# Editing a nanobody against a type VI secretion system protein

The target, a protein of the type VI secretion system from Pseudomonadota, poses a mixed chemical problem. Its β-strands put greasy side chains close to acids and arginines, so a binder has to cover hydrocarbon while accommodating both kinds of charge.

Target sequence: MAFPFFFRREAARRTAVKRVVAAMVCASLAACASLPARKETADLIVKIKVSEGANPDEHQRPAPVMVRLYELKSAGAFENADFFTLQSDSRKVLGDDAIATDEFVMRPGDTRDIHRRADSAGTSVGVLVGYRELGKSVWRAVHKLRPAPEDAWYRAFTPRTKIKLNVDVGQQTVTITELE

Starting nanobody: QVQLQESGGGLVQAGGSLRLSCAASGGTFSTLNMAWFRQAPGKAREFAAGIDGSDGTTDYEDSVKGRFTISRDNAKNTMYLQMNSLKPEDTAVYYCAAYDDRSGWFSSGSDRFDYWGKGTQVTVSS

This is the structural model for those sequences.
Amino acid sequence: MAFPFFFRREAARRTAVKRVVAAMVCASLAACASLPARKETADLIVKIKVSEGANPDEHQRPAPVMVRLYELKSAGAFENADFFTLQSDSRKVLGDDAIATDEFVMRPGDTRDIHRRADSAGTSVGVLVGYRELGKSVWRAVHKLRPAPEDAWYRAFTPRTKIKLNVDVGQQTVTITELE
Amino acid sequence: QVQLQESGGGLVQAGGSLRLSCAASGGTFSTLNMAWFRQAPGKAREFAAGIDGSDGTTDYEDSVKGRFTISRDNAKNTMYLQMNSLKPEDTAVYYCAAYDDRSGWFSSGSDRFDYWGKGTQVTVSS
């Protein structure tokens, strides 16, 4: 009877087509799963402003001041170290906690815009200010960063988070404020 | 010591495009933070666009965002500035600038930049 052979050949072709379509769908899903997951890290945007009255000398005249910026893996060592240890050799006390460091001298009234793509291990931004009157000064500030989102394949399609920090170098006190 | 040489400036009509090039010699190109600064007549030199040496992140001054694109070619030791939709306000001497990326932070402050080109004139006619 010709119908059984004809129907079996048509069923086999439909099964083969369904297998090819299923394989193509599976390969498409596997390709999506294999897309590089973008590690979600924030862009750190830091504005440093030194007040007109910053770092006064013995005659109450404002003076240039050293400002050092850190991305930190952990804040503990930075928060507990004394000024001179941090100033002279911060790698010795911070070790791997200091992910990235920059330093510059700023004059009263200066501003500076700085950016960095945050490290996935970074938890905090630290600022060290070389005030002349250390005993009267708050020469250190730390700001805890929001946790990095977990990696996901869809991160390749989303805008990177921006963390905007304002570093205010006052007369004898430094502060860090997150802006939104 | 790093030496920088700009090229590609010239006269263009408003709405037109130019590509500036900055060829670098000496030093290690792949570790440089690089930028374009511009100085219009009677104005201070200002940051226009920068590219981070460590990860290639770019930064733009607000007035050029979406119109200018900074890029680099490490094989040719050359940085580029593609300038589209040019306006008469873009008329300036454009300077290539660089400094060694040792910190992992990018600064747009002109005082941070150690190496400077001699500049190339861009003139945009209305």

Every structure here is predicted, and the verdicts on binding are computed from those models, not measured. Numbering is sequential along each chain, with no antibody scheme applied. Each trial edits the binder and is compared with the baseline, the best design so far.

## Trial 1: Gly109→Ser

Gly109, in the binder's CDR3, only grazes target Arg112. Once it becomes serine, the binder is predicted to grip the target more tightly than the starting design does. Ser109 rests against that arginine, and binder Trp105 gains contact with target Val46. A small side chain probably fills space that glycine leaves empty. This is the new baseline.

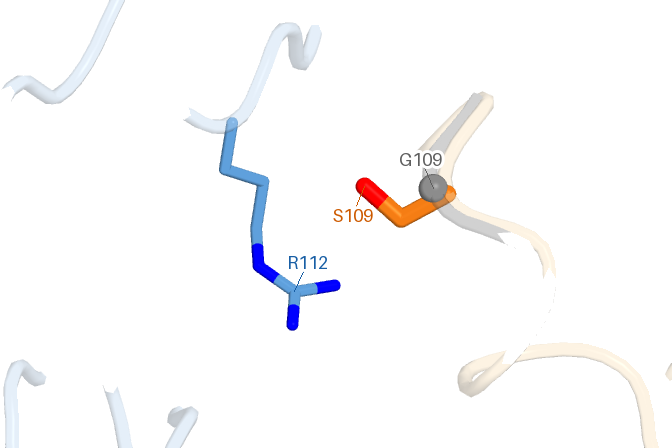
Gly109→Ser beside target Arg112, with the old side chain gray, the new one orange and target residues blue. Each close-up shows one of several predicted models, with close polar atoms joined by dashes; only those that persist from model to model count as bonds in the text.

## Trial 2: Phe106→Tyr

Phe106 in CDR3 lies against target His115, and their backbones share a hydrogen bond. Bearing tyrosine here, the binder has about the same predicted binding strength. Both contacts survive, and the extra hydroxyl appears to add nothing. Phe106 stays.

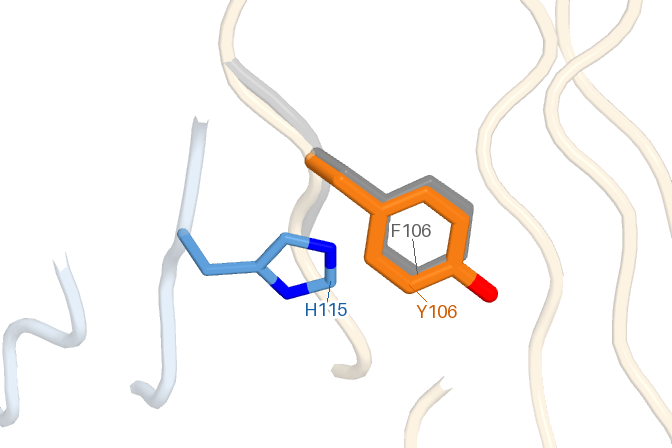
Phe106→Tyr with target His115.

## Trial 3: Ser109→Tyr

Ser109 sits against target Arg112. At a glance, tyrosine seems to hurt predicted binding badly. It keeps that contact and hydrogen-bonds to target Asp110, but binder Asp111 loses its salt bridge to target Arg112. The bulky ring may disturb that pairing, and the baseline keeps serine.

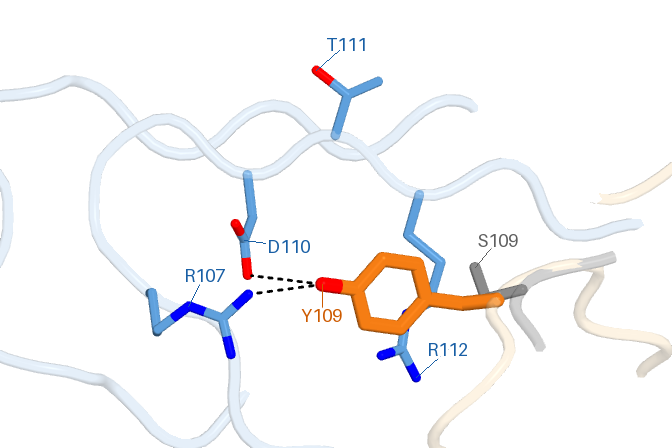
Ser109→Tyr near target Arg107, Asp110, Thr111 and Arg112.

## Trial 4: Arg112→His

The binder has its own Arg112, in CDR3, which forms a salt bridge with target Asp102. Once histidine is adopted, the binder is expected to bind more loosely. His112 touches target Phe104 and hydrogen-bonds to target Arg112, but the bridge is gone, probably because histidine is shorter and mostly uncharged. The arginine stays.

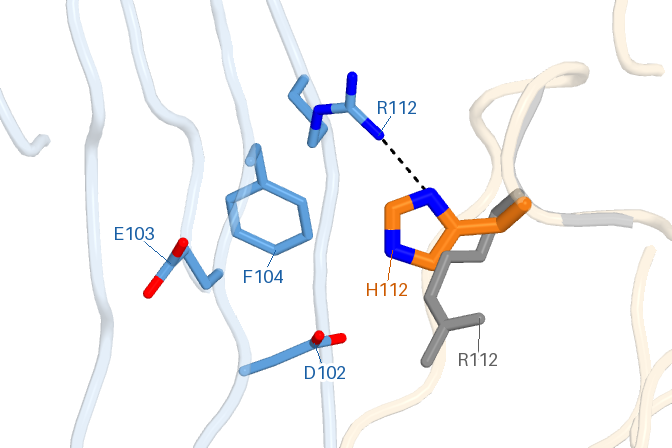
Binder Arg112→His with target Asp102, Phe104 and Arg112.

## Trial 5: Trp105→Arg and Arg112→Asn

Trp105 in CDR3 nestles among target residues including Leu44, Val46, Leu69, Ile114 and Arg116, and hydrogen-bonds to the backbone of Ala100. Binder Arg112 pairs with target Asp102. Benchmarked against the baseline, the double variant ranks far lower for predicted binding and cannot be placed reliably on the target. Putting charge in a largely greasy pocket is a likely cause, but the simultaneous loss of a salt bridge prevents assigning blame. Neither edit is kept.

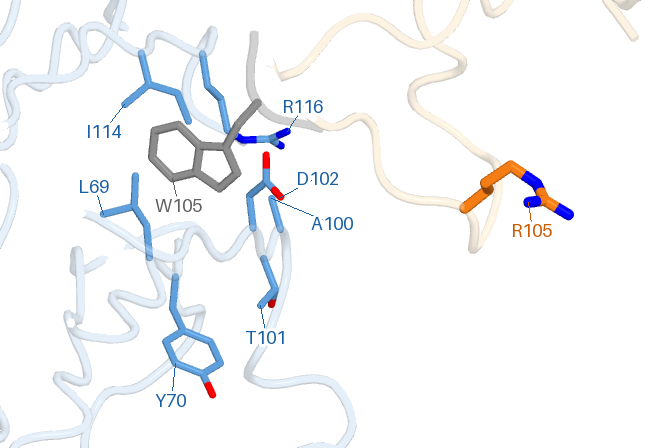
Trp105→Arg laid onto the earlier design's pose, among target Leu69, Ala100, Asp102, Ile114 and Arg116.

## Trial 6: Ser109→Asp

Ser109 again starts out against target Arg112. With aspartate in place, the modelled grip is about as tight as the baseline's. Asp109 keeps the contact and adds a salt bridge to that arginine. The cost of stripping water from the acid may cancel the gain, especially as binder Asp111 already supplies a partner. Serine remains.

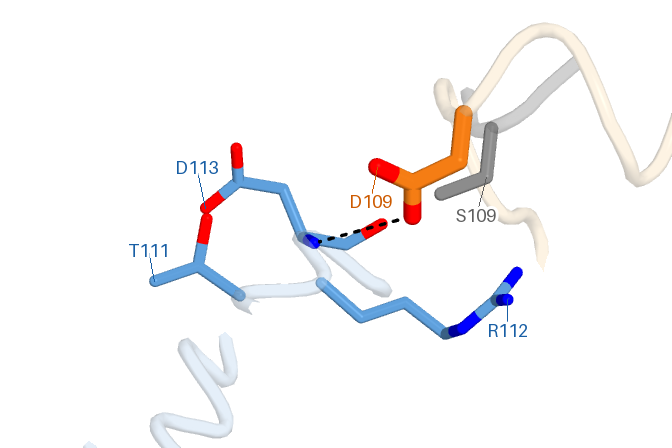
Ser109→Asp with target Thr111, Arg112 and Asp113.

## Trial 7: Gly104→Ser

Gly104 in CDR3 hydrogen-bonds through its backbone to target Arg116. Carrying serine instead, the binder is predicted to bind much less strongly, and no dependable pose emerges. The loop may need a backbone shape that only glycine adopts easily, or there may be no room for a side chain. Glycine stays.

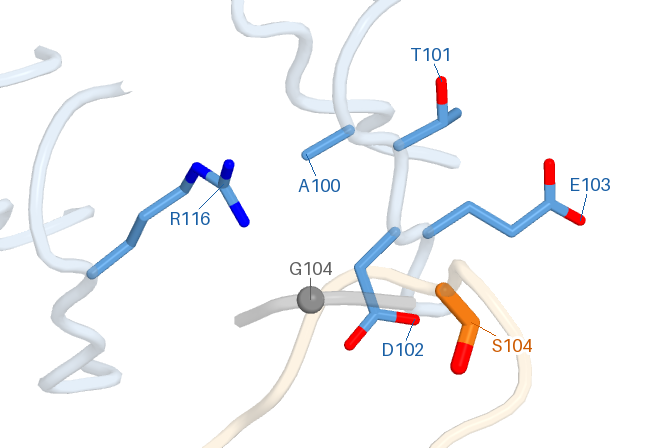
Gly104→Ser laid onto the earlier design's pose, near target Thr101, Asp102 and Arg116.

## Trial 8: Ser107→Arg

Ser107 in CDR3 hydrogen-bonds to target Arg112. A quick look at the arginine variant suggests serious harm to predicted binding. Its placement is too uncertain to read contacts from, but a long cation facing another arginine plausibly brings both repulsion and crowding. The edit is dropped.

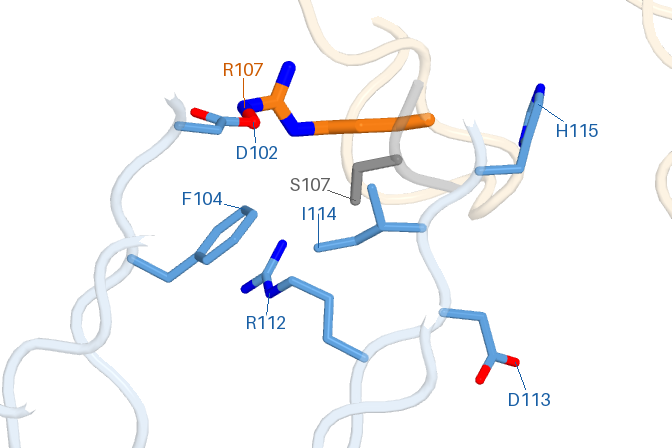
Ser107→Arg with target Asp102, Phe104, Arg112 and Ile114.

## Trial 9: Asp55→Gly and Ser103→Gly

Asp55 in CDR2 forms a salt bridge with target Arg117. Ser103 in CDR3 hydrogen-bonds to target Asp102 and pairs backbones with Thr101. With both glycines adopted, the modelled binder holds on more loosely. Gly55 makes no lasting contact, Gly103 keeps only the backbone bond, and binder Thr57 loses its hydrogen bond to target Arg117. Lost contacts or floppier loops could explain this, with neither edit singled out. The baseline stands.

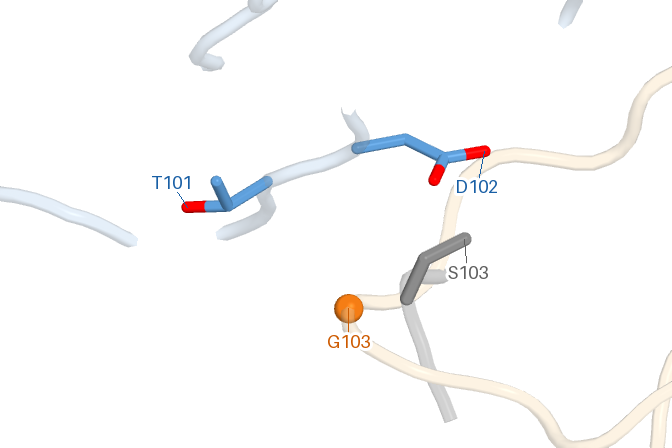
Ser103→Gly beside target Thr101 and Asp102.

## Trial 10: Ser103→Asn and Ser109→Phe

These serines contact the target at Thr101 and Asp102, and at Arg112, respectively. Set against the baseline, the variant ranks far lower in computed binding, with no trustworthy arrangement of the complex. The earlier tyrosine result makes a ring at 109 suspect, though Asn103 could also contribute. Both serines remain.

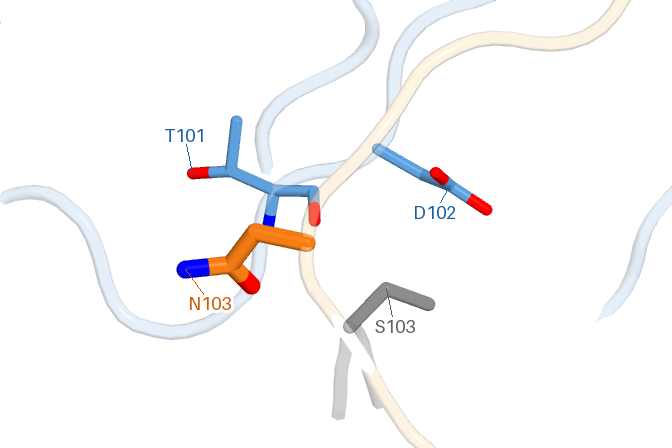
Ser103→Asn laid onto the earlier design's pose, beside target Thr101 and Asp102.

## Trial 11: Phe106→Ile

Phe106 meets target His115 through both ring and backbone. Once it becomes isoleucine, the predicted grip is far looser and the pose is uncertain. Since tyrosine is tolerated, a flat ring may suit the histidine better than a side chain that branches next to the backbone. Phenylalanine stays.

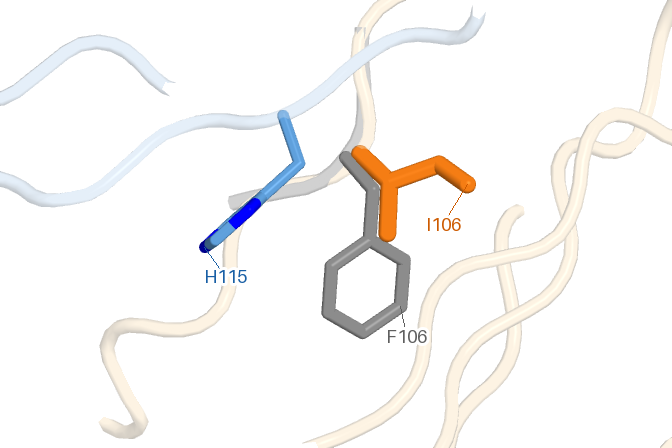
Phe106→Ile with target His115.

## Trial 12: Thr57→Ile

Thr57 in CDR2 touches target His115 and hydrogen-bonds to Arg117. Bearing isoleucine, the binder is predicted to bind more strongly. Ile57 lies against both residues, although the hydrogen bond goes, as does the salt bridge from binder Asp55 to target Arg117. Covering the histidine ring and the arginine's hydrocarbon stem apparently outweighs those polar contacts. Ile57 joins the baseline.

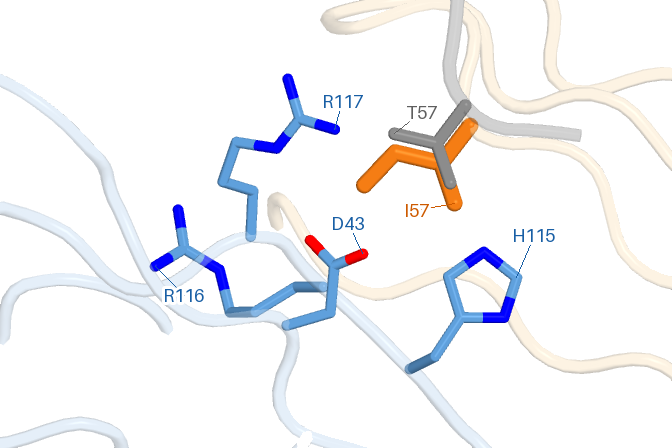
Thr57→Ile among target Asp43, His115, Arg116 and Arg117.

## Trial 13: Ser103→Thr and Ser107→Asp

Ser103 hydrogen-bonds to target Thr101 and Asp102, and Ser107 to target Arg112. On a first reading, the pair seems to help predicted binding. Thr103 loses those bonds but still touches Asp102. Asp107 forms a salt bridge with target Arg112 and contacts Ile114, while binder Ser109 gains a hydrogen bond to the same arginine.

The bridge may outweigh two new like-charge approaches, Asp107 near target Asp102 and the two chains' Arg112 near each other. Neither edit is tested alone, so the credit is shared, and both carry forward.

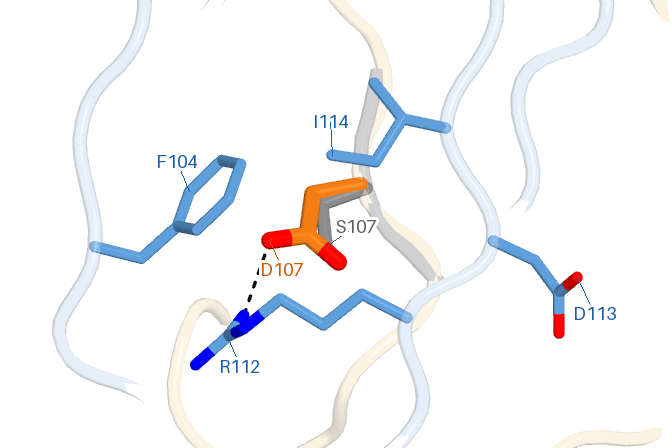
Ser107→Asp with target Phe104, Arg112, Asp113 and Ile114.

## Trial 14: Ser54→Arg

Ser54 in CDR2 has no consistent contact with the target. Once arginine is adopted, the binder is expected to bind more tightly. Its only new neighbor on the target is Arg116, which should repel it, so the contacts do not explain the gain. Arg54 enters the baseline.

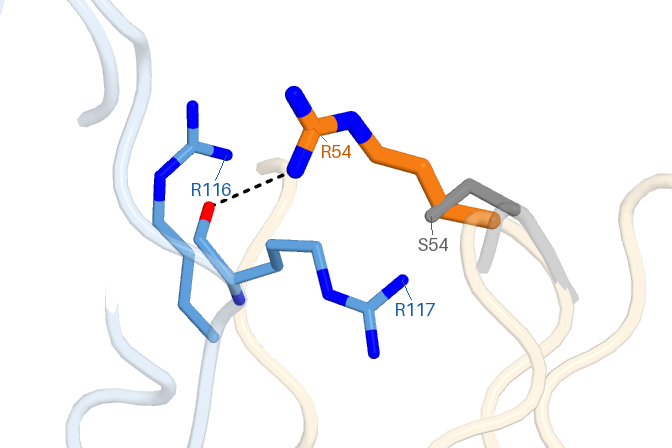
Ser54→Arg near target Arg116 and Arg117.

## Trial 15: Gly104→Leu and Phe106→Met

Gly104 bonds through its backbone to target Arg116, and Phe106 lies along target His115. Compared with the baseline, this variant ranks far lower for predicted binding and has no convincing pose. Even serine is poorly tolerated at 104, so leucine could suffice to explain this, leaving methionine's effect unknown. Neither is kept.

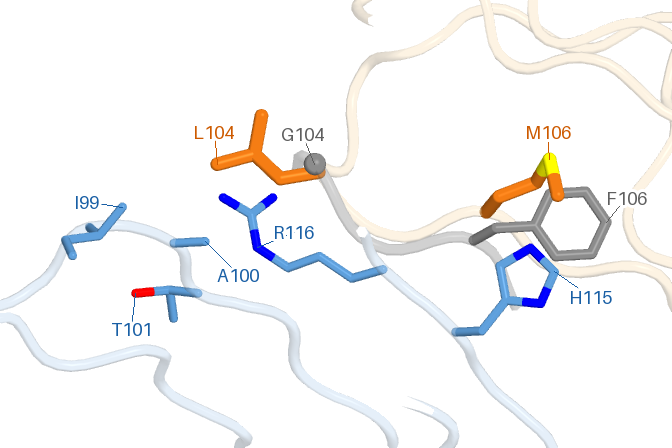
Gly104→Leu and Phe106→Met near target Ala100, Thr101, His115 and Arg116.

## Trial 16: Phe106→Leu and Ser108→Leu

Phe106 contacts target His115, while Ser108 in CDR3 hydrogen-bonds to the backbone of target Asp113. Once both are leucine, the modelled grip is looser than the baseline's. Leu106 preserves the His115 contacts, but Leu108 loses the bonds to Asp113 and only brushes the target. Other contacts shift, with binder Asp59 reaching target His115 and Trp105 leaving it. Weakened strand pairing is a plausible cause, though the edits cannot be separated. Both are dropped.

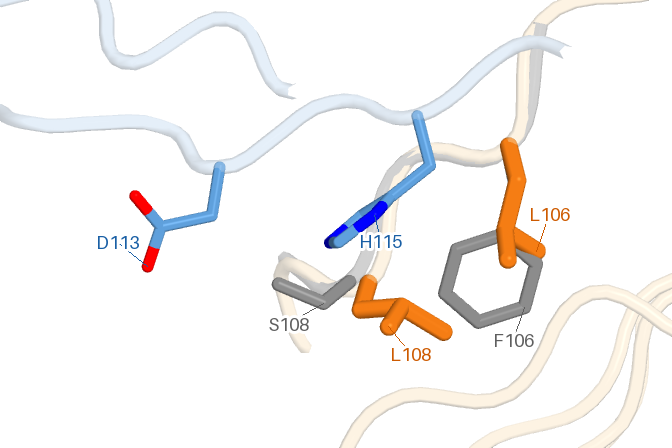
Phe106→Leu and Ser108→Leu with target Asp113 and His115.

## The resulting design

The best design overall comes from trial 14 and carries Ser54→Arg, Thr57→Ile, Ser103→Thr, Ser107→Asp and Gly109→Ser. It is predicted to bind far better than the starting nanobody, with a confidently modelled interface.

Final sequence: QVQLQESGGGLVQAGGSLRLSCAASGGTFSTLNMAWFRQAPGKAREFAAGIDGRDGITDYEDSVKGRFTISRDNAKNTMYLQMNSLKPEDTAVYYCAAYDDRTGWFDSSSDRFDYWGKGTQVTVSS

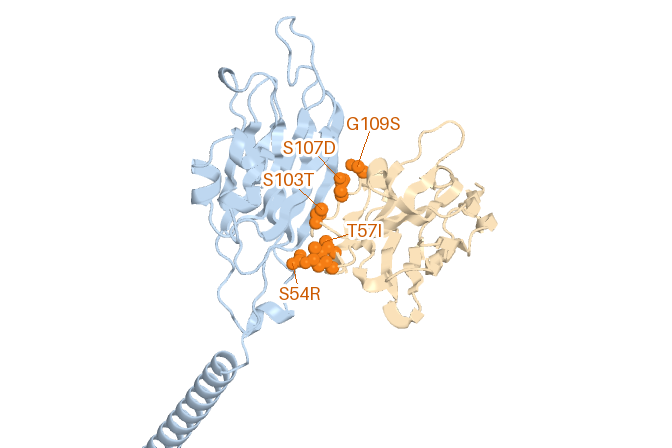
The whole final complex, with the target pale blue, the binder pale orange and side chains that differ from the start as orange spheres.

## What this target wants from a binder

The predictions favor a CDR3 that pairs its backbone with the target's strand at Asp113 and His115 while seating Trp105 against Leu44, Leu69 and Ile114. Around that tryptophan they favor glycine at 104, an aromatic ring at 106 and serine at 108, although positions 105 and 108 are only edited alongside others.

Target Arg112 suits compact polar or acidic partners, here Asp107, Ser109 and Asp111, with threonine at 103 accompanying them beside target Asp102. Binder position 112 does better with arginine than histidine, though its salt bridge is not evident in the final model. In CDR2, the models prefer hydrophobic isoleucine at 57, against target His115 and Arg117, and arginine at 54 for reasons that remain unclear.

The predictions argue against a side chain at 104, isoleucine at 106, arginine at 107 and large rings at 109, and more tentatively against charge at 105. An extra hydrogen bond or salt bridge does not by itself improve predicted binding here, so each should be weighed against what it displaces.